# Mutating a minibinder against endoribonuclease MazF

The target is endoribonuclease MazF from Actinomycetes.

Target sequence: MKVEPKRGDLWTLAGGGGKLTTKPRPALIITSDVFSDFDFVTVLLITTDHTEGFTRIPIPASQQTGLTEPSMIQADTIVTVLRRNLQQRCGYVTPTVLAKVREVVTAYLGFGG

Starting minibinder: MSENIEERVKELRKKIKEVIKKYDDPLDKVIVALLLKGEAEKDFEDENKDKGNDKLIKKYKKKLKKLAKEIIKEIAEEARANQ

Co-folded model of the target and the binder:
């Protein structure tokens, strides 16, 4: 059975047609489920670089997230990728974290000033 | 040649502006704009995959990156005005 990417899920990204990384990159799906018919999804990249900043949101290594290391959601790194470049669902973030992600992304984009 | 790209960018801008009106949430407006941009880029790549078209594809992607920034700015301005 196919698992569909949902907003709030964590998925690994394939190298696609590129060779930029030898390690799968985790990403947070932010595309609303209402856009499921698109061949593309919009994600936020996740890094193990713990440089702090207002756009960096920590997420733990846990069974729920499926992350092997404590990590940071990069709320300023909004990327749209082909759905087929999503390899494997690692886990998901809590509704509290997702609400924080929304708050930071909208602040970064300038919605609330 | 560059006129063809300019026409495609103009048509995509019009399409994005029309589609984003269907959504109330500014984040959803941004997301669907980015999804439409991704589709337009892929369609252009598929049409122009021959050897001689790599520069044309890069030029189009650069123009679409600029278009997306402009659309997001407009969405943000509208969202601020509604607060």
């Amino acid at each position: 059975m196919k698992v569909e990417p949902k907003r709030g899920d964590l998925w690994t990204l394939a190298g696609g047609g590129g060779k930029l990384t030898t390690k799968p990159r985790p990403a947070l799906i932010i595309t609303s489920d209402v856009f499921s018919d698109f061949d593309f999804v919009t994600v936020l990249l996740i890094t193990t670089d713990h440089t702090e900043g207002f756009t960096r949101i920590p997420i733990p290594a846990s069974q729920q997230t499926g992350l092997t290391e404590p990590s940071m959601i990069q709320a300023d790194t909004i990327v749209t990728v082909l759905r087929r470049n999503l390899q494997q669902r690692c886990g998901y973030v809590t509704p509290t974290v997702l609400a924080k992600v929304r708050e930071v992304v909208t602040a970064y984009l300038g919605f609330g000033g | 040649m560059s006129e063809n790209i300019e026409e495609r960018v103009k048509e995509l801008r019009k399409k994005i502006k029309e589609v984003i009106k269907k959504y109330d949430d500014p984040l959803d407006k941004v997301i669907v704009a980015l999804l439409l941009k991704g589709e337009a880029e892929k369609d252009f790549e598929d049409e122009n995959k021959d050897k001689g078209n790599d520069k044309l594809i890069k030029k189009y992607k650069k123009k679409l990156k600029k278009l997306a920034k402009e659309i997001i700015k407009e969405i943000a301005e509208e969202a601020r005005a509604n607060q």

All structures and binding outcomes here come from computation, and none from experiment.

## Trial 1: R80L

Arg80, on the binder's third helix, hydrogen-bonds to the backbone of target Gly110 and leans against target Phe111. Replacing it with leucine is predicted to destabilize the complex severely, and the model can no longer place the binder reliably. A leucine side chain cannot donate a hydrogen bond, so the helix probably loses a tether to MazF's C-terminal tail.

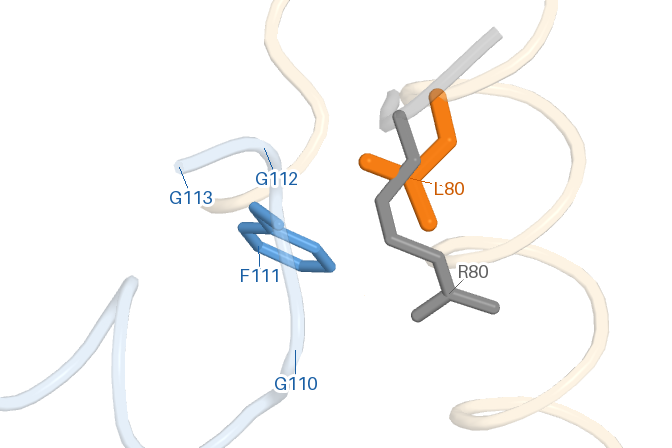
R80L beside target Gly110 and Phe111, with the old side chain in gray, the new one in orange and target residues in blue. In every panel, a dashed line is a polar contact in that particular model; the text goes by what most predictions agree on, which may be fewer bonds.

## Trial 2: Y23I/D28K/V32A

Binder Tyr23, in a loop, and Asp28 and Val32, on helix 2, all touch target Phe35. Asp28 also forms a salt bridge with target Arg7, and Val32 reaches target Phe38. The calculation strongly disfavors this combination and finds no dependable binding mode. Lysine could repel Arg7 while the smaller side chains uncover the phenylalanines, but these effects cannot be separated.

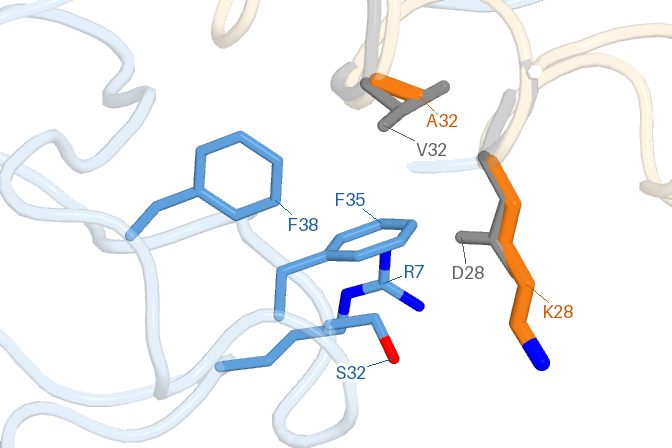
D28K and V32A, overlaid on the earlier design's pose, near target Arg7, Phe35 and Phe38.

## Trial 3: V30M/G38I/A79L

On helix 2, Val30 contacts target Leu109 and Phe111, while Gly38 only grazes target Phe40. Ala79 meets the same Phe111 from helix 3. Enlarging all three gives a large predicted loss, with the binder's position left uncertain. Crowding is a plausible cause, since extra hydrophobic bulk helps only where there is room for it.

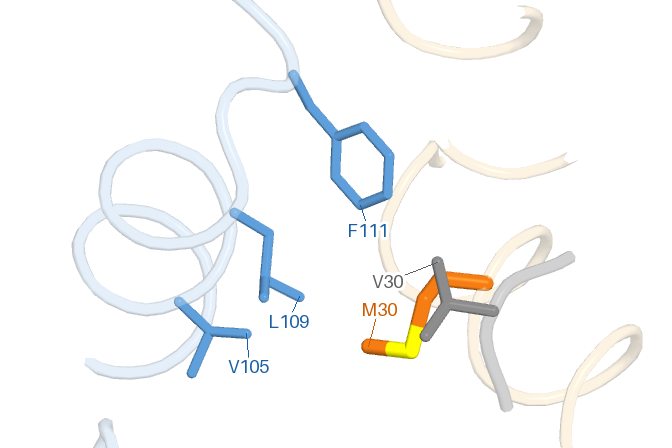
V30M among target Val105, Leu109 and Phe111.

## Trial 4: Y23F/G38A/K42Y

Still in the starting design, binder Tyr23 rests on target Phe35, Gly38 skims target Phe40, and Lys42, a turn further along helix 2, lies against target Phe40 and Leu82. By the model, this variant is far more likely to bind, and it becomes the current lead with all three mutations carried forward.

Phe23 keeps the contact with target Phe35. Ala38 now sits against target Phe40 and Thr80, and Tyr42 retains the lysine's partners while hydrogen-bonding to target Arg84. A methyl group and an aromatic ring may cover these MazF strands better, and alanine also favors a helix more than glycine does. No single mutation can be given the credit.

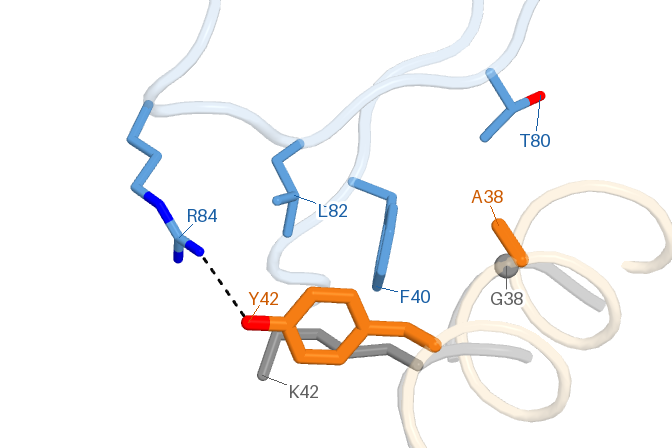
K42Y and G38A with target Phe40, Thr80, Leu82 and Arg84.

## Trial 5: L27V/D28K/A76S

Binder Leu27 lies along target Arg102, and its neighbor Asp28 engages target Arg7 and Phe35. On helix 3, Ala76 nestles against target Gly110 and Phe111. Computed binding goes down sharply relative to the current lead, and no convincing arrangement emerges. A positive charge near Arg7 is again a suspect, although a shorter valine and a polar serine could each spoil the fit too.

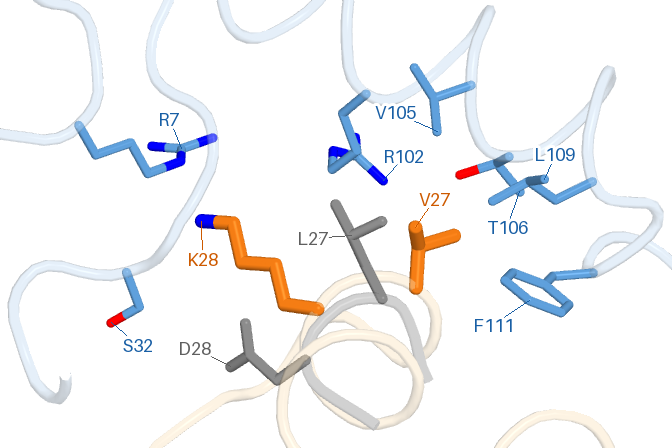
L27V and D28K with surrounding target residues, including Arg7, Arg102 and Val105.

## Trial 6: D28I

Here binder Asp28, the partner of target Arg7 and Phe35, changes alone. Isoleucine is heavily disfavored by the calculation, which fails to settle on a docking position. The likely trouble is that a branched hydrocarbon both gives up the salt bridge and offers the arginine nothing polar in return.

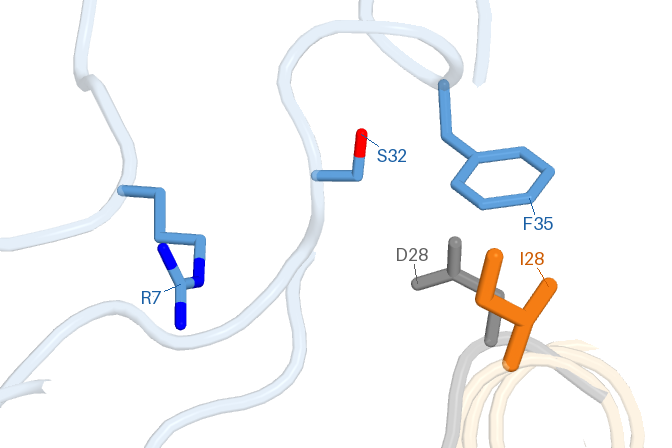
D28I next to target Arg7, Ser32 and Phe35.

## Trial 7: I75S

Ile75, on binder helix 3, is one of the side chains surrounding target Phe111. Serine here is predicted to stabilize the complex, so I75S joins the current lead.

Ser75 still touches Phe111. Elsewhere, binder Leu27 gains a contact with target Val105, while binder Arg80 leaves Phe111 but keeps its hydrogen bond to the Gly110 backbone. The smaller residue may let the helices settle differently against MazF, though the contacts do not establish why that helps.

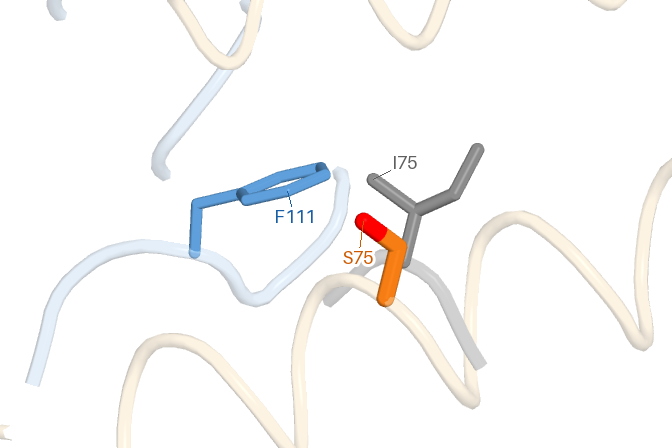
I75S beside target Phe111.

## Trial 8: A76Y

Binder Ala76 presents its methyl group to target Gly110 and Phe111. With tyrosine in its place, the model finds the design much less likely to bind and cannot position it with confidence. Helix 3 presumably runs too close to the target's backbone here to take a rigid aromatic ring comfortably.

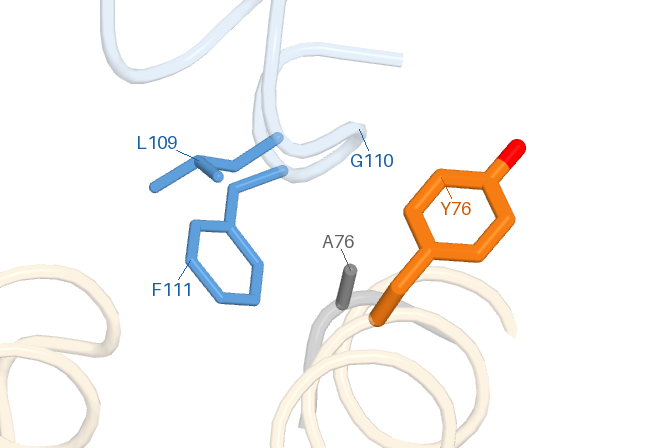
A76Y with target Leu109, Gly110 and Phe111.

## Trial 9: D28L/I31Y/Y42W

Along helix 2, Asp28 pairs with target Arg7 and touches target Phe35, Ile31 fits against target Ile30, Thr31 and Phe35, and Tyr42 covers target Phe40 and Leu82. The result is a steep predicted loss, without a well-defined complex. Leucine at 28 resembles the isoleucine already tried, so that mutation might suffice. Whether the larger aromatics add to the damage is unresolved.

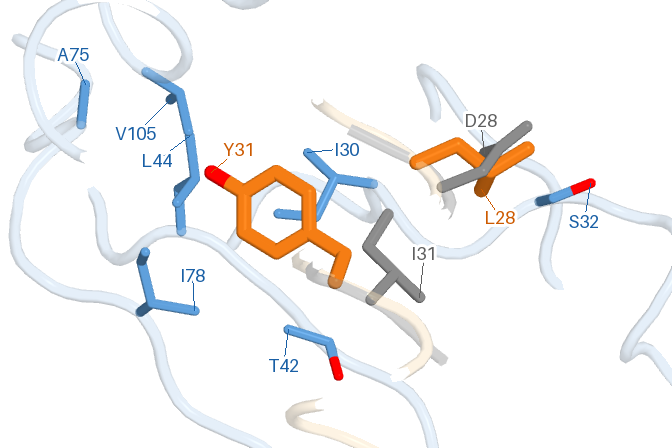
I31Y and D28L amid target residues including Ile30, Ser32, Thr42 and Ile78.

## Trial 10: A38L

Binder Ala38 lies against Phe40 and Thr80 on the MazF strands. Changing it alone to leucine sends computed binding far down, and the binder has no reliable placement. The hydrophobic character is preserved, which points to size: a methyl seems to suit this spot, whereas a bulkier group may push helix 2 away.

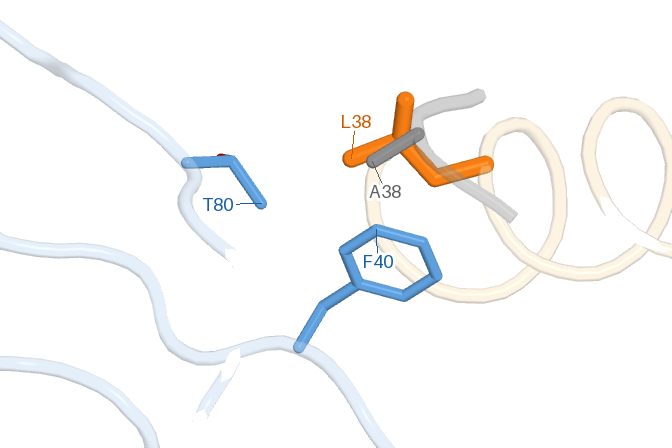
A38L facing target Phe40 and Thr80.

## Trial 11: F23S/A38R/E39N

In the current lead, Phe23 contacts target Phe35, Ala38 meets target Phe40 and Thr80, and Glu39 rests on target Phe38. Together these mutations are predicted to destabilize the complex greatly.

The binder still docks, but Ser23 makes no lasting contact. Arg38 keeps the alanine's partners, and Asn39 touches target Phe40 instead of Phe38. Losing the aromatic contact and accommodating a long, charged side chain could both be costly.

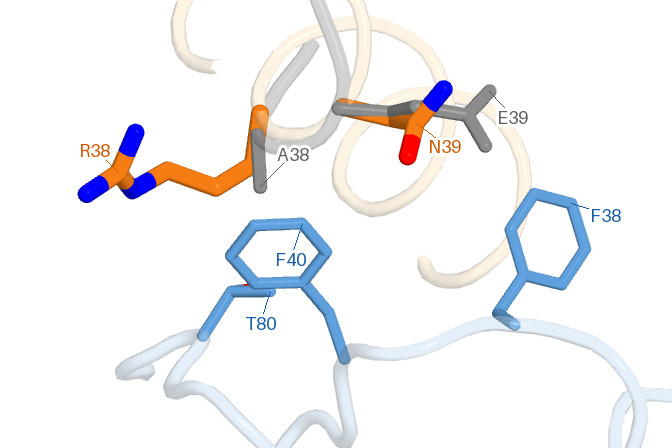
A38R and E39N near target Phe38, Phe40 and Thr80.

## Trial 12: D25R/V30S/L35A

Asp25, in the loop before helix 2, forms a salt bridge with target Arg102. Binder Val30 touches target Leu109 and Phe111, and binder Leu35 sits among target Phe35, Phe38, Phe40 and Val41. This set is strongly disfavored, and the calculation yields no trustworthy geometry. It reverses a complementary charge and strips hydrophobic surface from separate patches, any of which might account for the result.

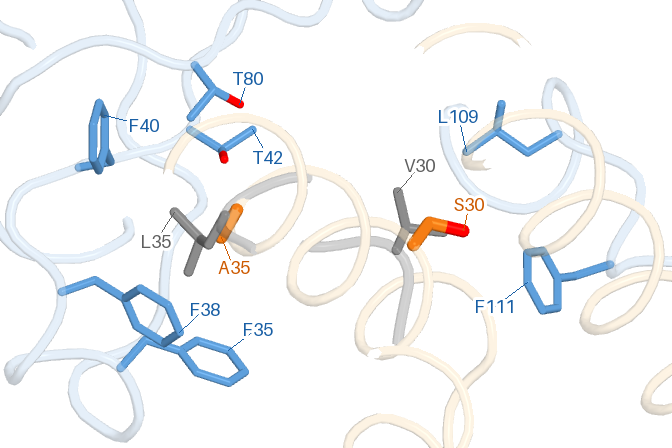
L35A and V30S, superposed on the earlier design's pose, with target Phe35, Phe38, Phe40, Leu109 and Phe111.

## Trial 13: P26I/A38Y/A76V

Pro26 begins helix 2 against target Phe111. Binder Ala38 faces target Phe40 and Thr80, and binder Ala76 faces target Gly110 and Phe111. Binding becomes far less likely, by the model, and the docking is uncertain. Both alanines have already proved sensitive to enlargement, so crowding is a reasonable guess. The effect of losing the proline remains unknown.

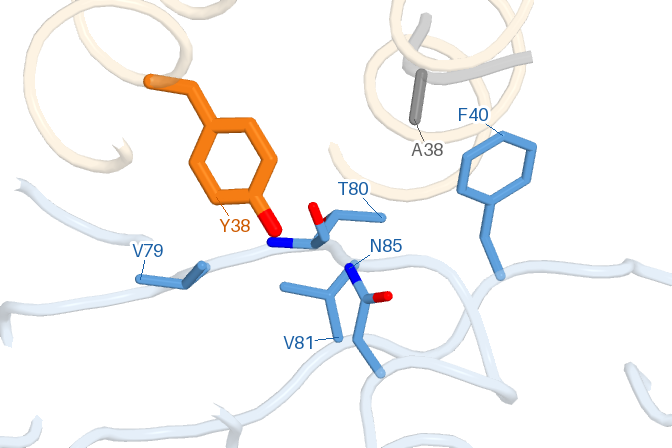
A38Y, laid onto the earlier design's pose, near target Phe40, Thr80 and Val81.

## Trial 14: L34M

Leu34, on binder helix 2, makes only glancing contact with target Thr42, Ile78 and Thr80. Methionine brings a predicted loss, though a less severe one than those seen so far. It brushes the same residues just as lightly, so the contacts do not explain the difference.

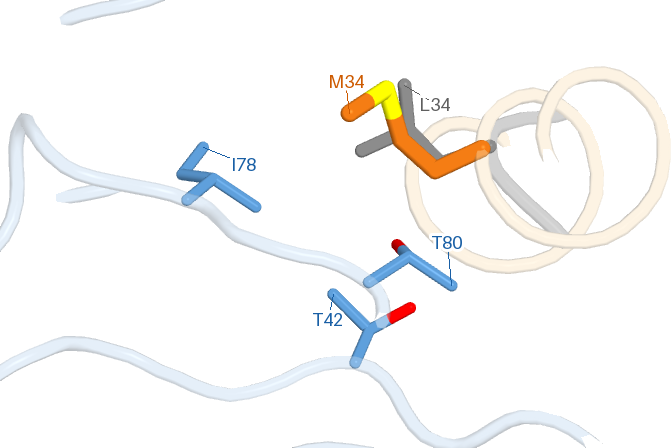
L34M beside target Thr42, Ile78 and Thr80.

## Trial 15: P26A/D28N/L35K

Binder Pro26 touches target Phe111, Asp28 engages target Arg7 and Phe35, and Leu35 contacts target Phe35, Phe38, Phe40 and Val41. Computed binding goes down, although it does not collapse.

Ala26 still reaches Phe111, and Asn28 keeps Phe35 but loses the salt bridge. Lys35 retains only target Phe38, from which binder Leu36 and Glu39 both disengage. A charged amine probably suits this aromatic patch poorly. The binder docks without the Arg7 salt bridge, which suggests that a small polar residue at 28 is easier to tolerate than a hydrophobic or positive one.

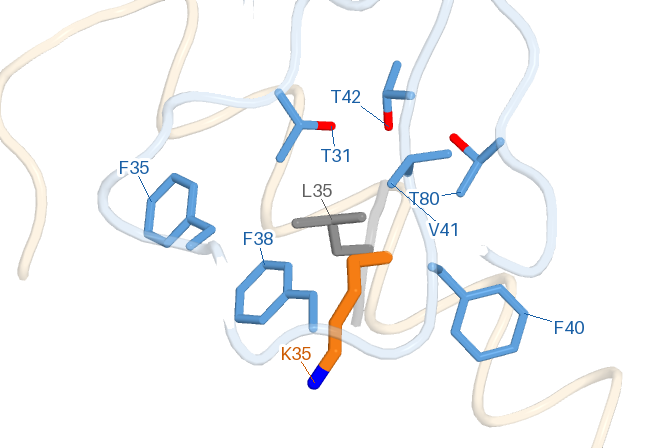
L35K among target Phe35, Phe38, Phe40 and Val41.

## Trial 16: A76R

This trial returns to binder Ala76, next to target Gly110 and Phe111. Arginine is predicted to destabilize the complex substantially. It preserves both contacts and even adds a hydrogen bond to the backbone of target Leu109, but binder Asp28 loses touch with target Phe35. Making room for the long side chain may shift the binder at a cost the new bond cannot repay.

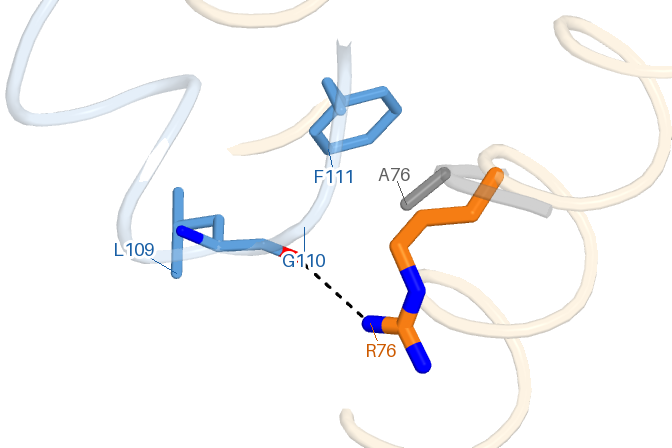
A76R alongside target Leu109, Gly110 and Phe111.

## Trial 17: L27A/E39K/I72V

Binder Leu27 lies against target Arg102 and Val105, Glu39 against target Phe38, and Ile72, on helix 3, against target Leu109. The predicted loss is large, and the model cannot say where the binder sits. Shortening two side chains that meet the same MazF helix may loosen the fit, though the charge reversal at 39 could matter as well.

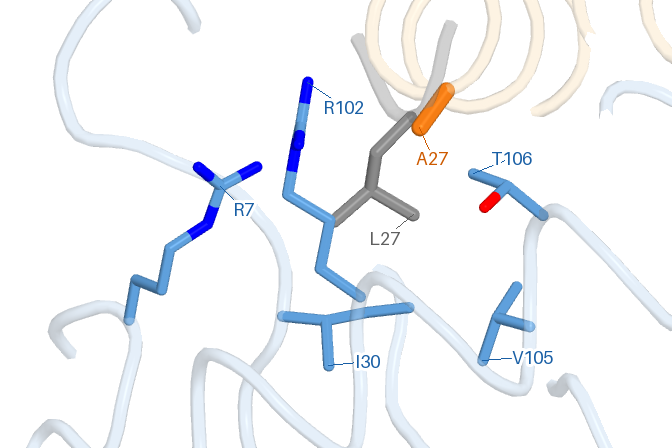
L27A, overlaid on the earlier design's pose, near target Arg102, Val105 and Thr106.

## Trial 18: F23A/A38D/E39P

Binder Phe23 covers target Phe35, Ala38 adjoins target Phe40 and Thr80, and Glu39 touches target Phe38. The calculation disfavors this variant by a wide margin and leaves its binding mode unresolved. Each mutation has a plausible cost: alanine removes a ring, aspartate puts a charge against Phe40, and proline interrupts the backbone hydrogen bonding of helix 2.

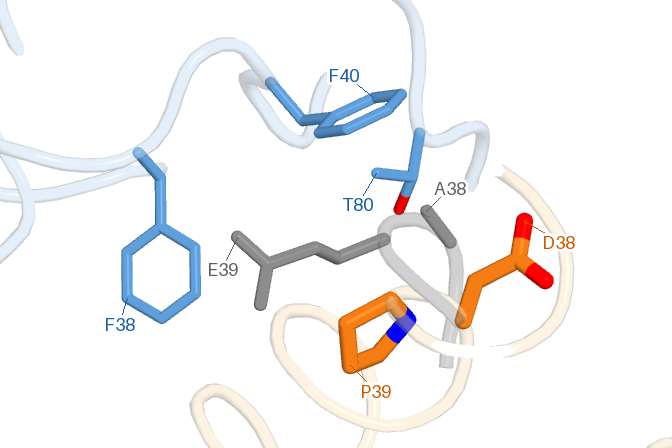
A38D and E39P, superposed on the earlier design's pose, with target Phe38, Phe40 and Thr80.

## Trial 19: Y42F/S75I/R80K

Binder Tyr42 lies over target Phe40 and Leu82, Ser75 touches target Phe111, and Arg80 hydrogen-bonds to the backbone of target Gly110. With two conservative swaps and a return to the original isoleucine, computed binding falls steeply.

Phe42 and Ile75 keep their positions' partners, while Lys80 contacts Phe111 and lacks the backbone bond. Binder Leu27 also loses target Val105, and binder Ala76 loses Gly110. Undoing I75S probably explains part of the drop, and the missing hydrogen bond may add to it. The tyrosine hydroxyl's contribution is not isolated.

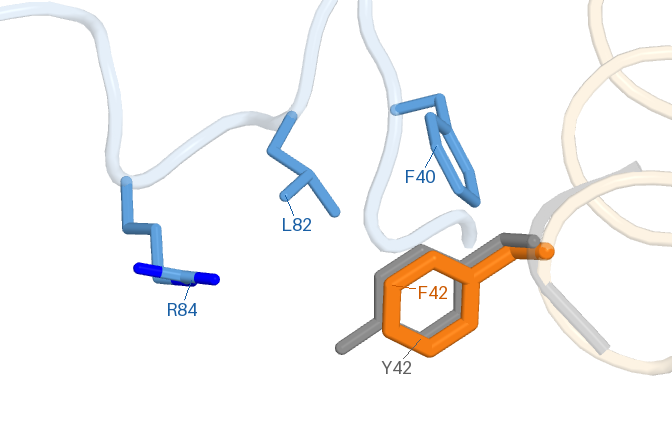
Y42F with target Phe40, Leu82 and Arg84.

## The final design: Y23F/G38A/K42Y/I75S

The best design overall carries the mutations from trials 4 and 7. By the model it is far more likely to bind than the starting minibinder, and its interface is predicted with confidence.

Final sequence: MSENIEERVKELRKKIKEVIKKFDDPLDKVIVALLLKAEAEYDFEDENKDKGNDKLIKKYKKKLKKLAKEIIKESAEEARANQ

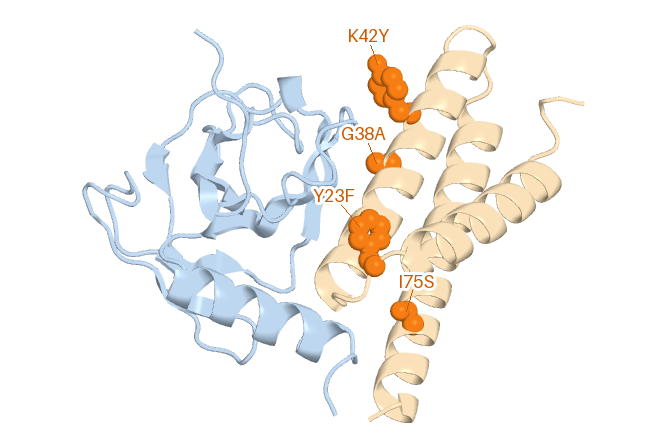
The whole final complex, with MazF in pale blue, the binder in pale orange and the side chains changed by Y23F/G38A/K42Y/I75S as orange spheres.

## What MazF wants from a binder

The predictions favor a hydrophobic face on helix 2, with Ile31, Val32, Leu35 and Leu36 meeting the patch around target Phe35, Phe38 and Phe40. Aromatic residues at binder positions 23 and 42 flank this face, and alanine at 38 fits against the target's strands. Tyr42's hydrogen bond to target Arg84 does not persist in the final model, so its ring contacts are the more dependable feature.

At the target's C-terminal helix and tail, the predictions favor nonpolar contacts from binder Pro26, Leu27, Val30 and Ile72, small residues at 75 and 76, and an arginine at 80 to reach the backbone of target Gly110. Binder Asp25 and Asp28 complement target Arg102 and Arg7, respectively.

The calculation argues against anything larger than alanine at binder positions 38 and 76, hydrophobic or positive residues at 28, methionine at 34, and replacing Arg80. It also disfavors trimming the hydrophobic contacts or putting charge among them, although that evidence comes from combined mutations.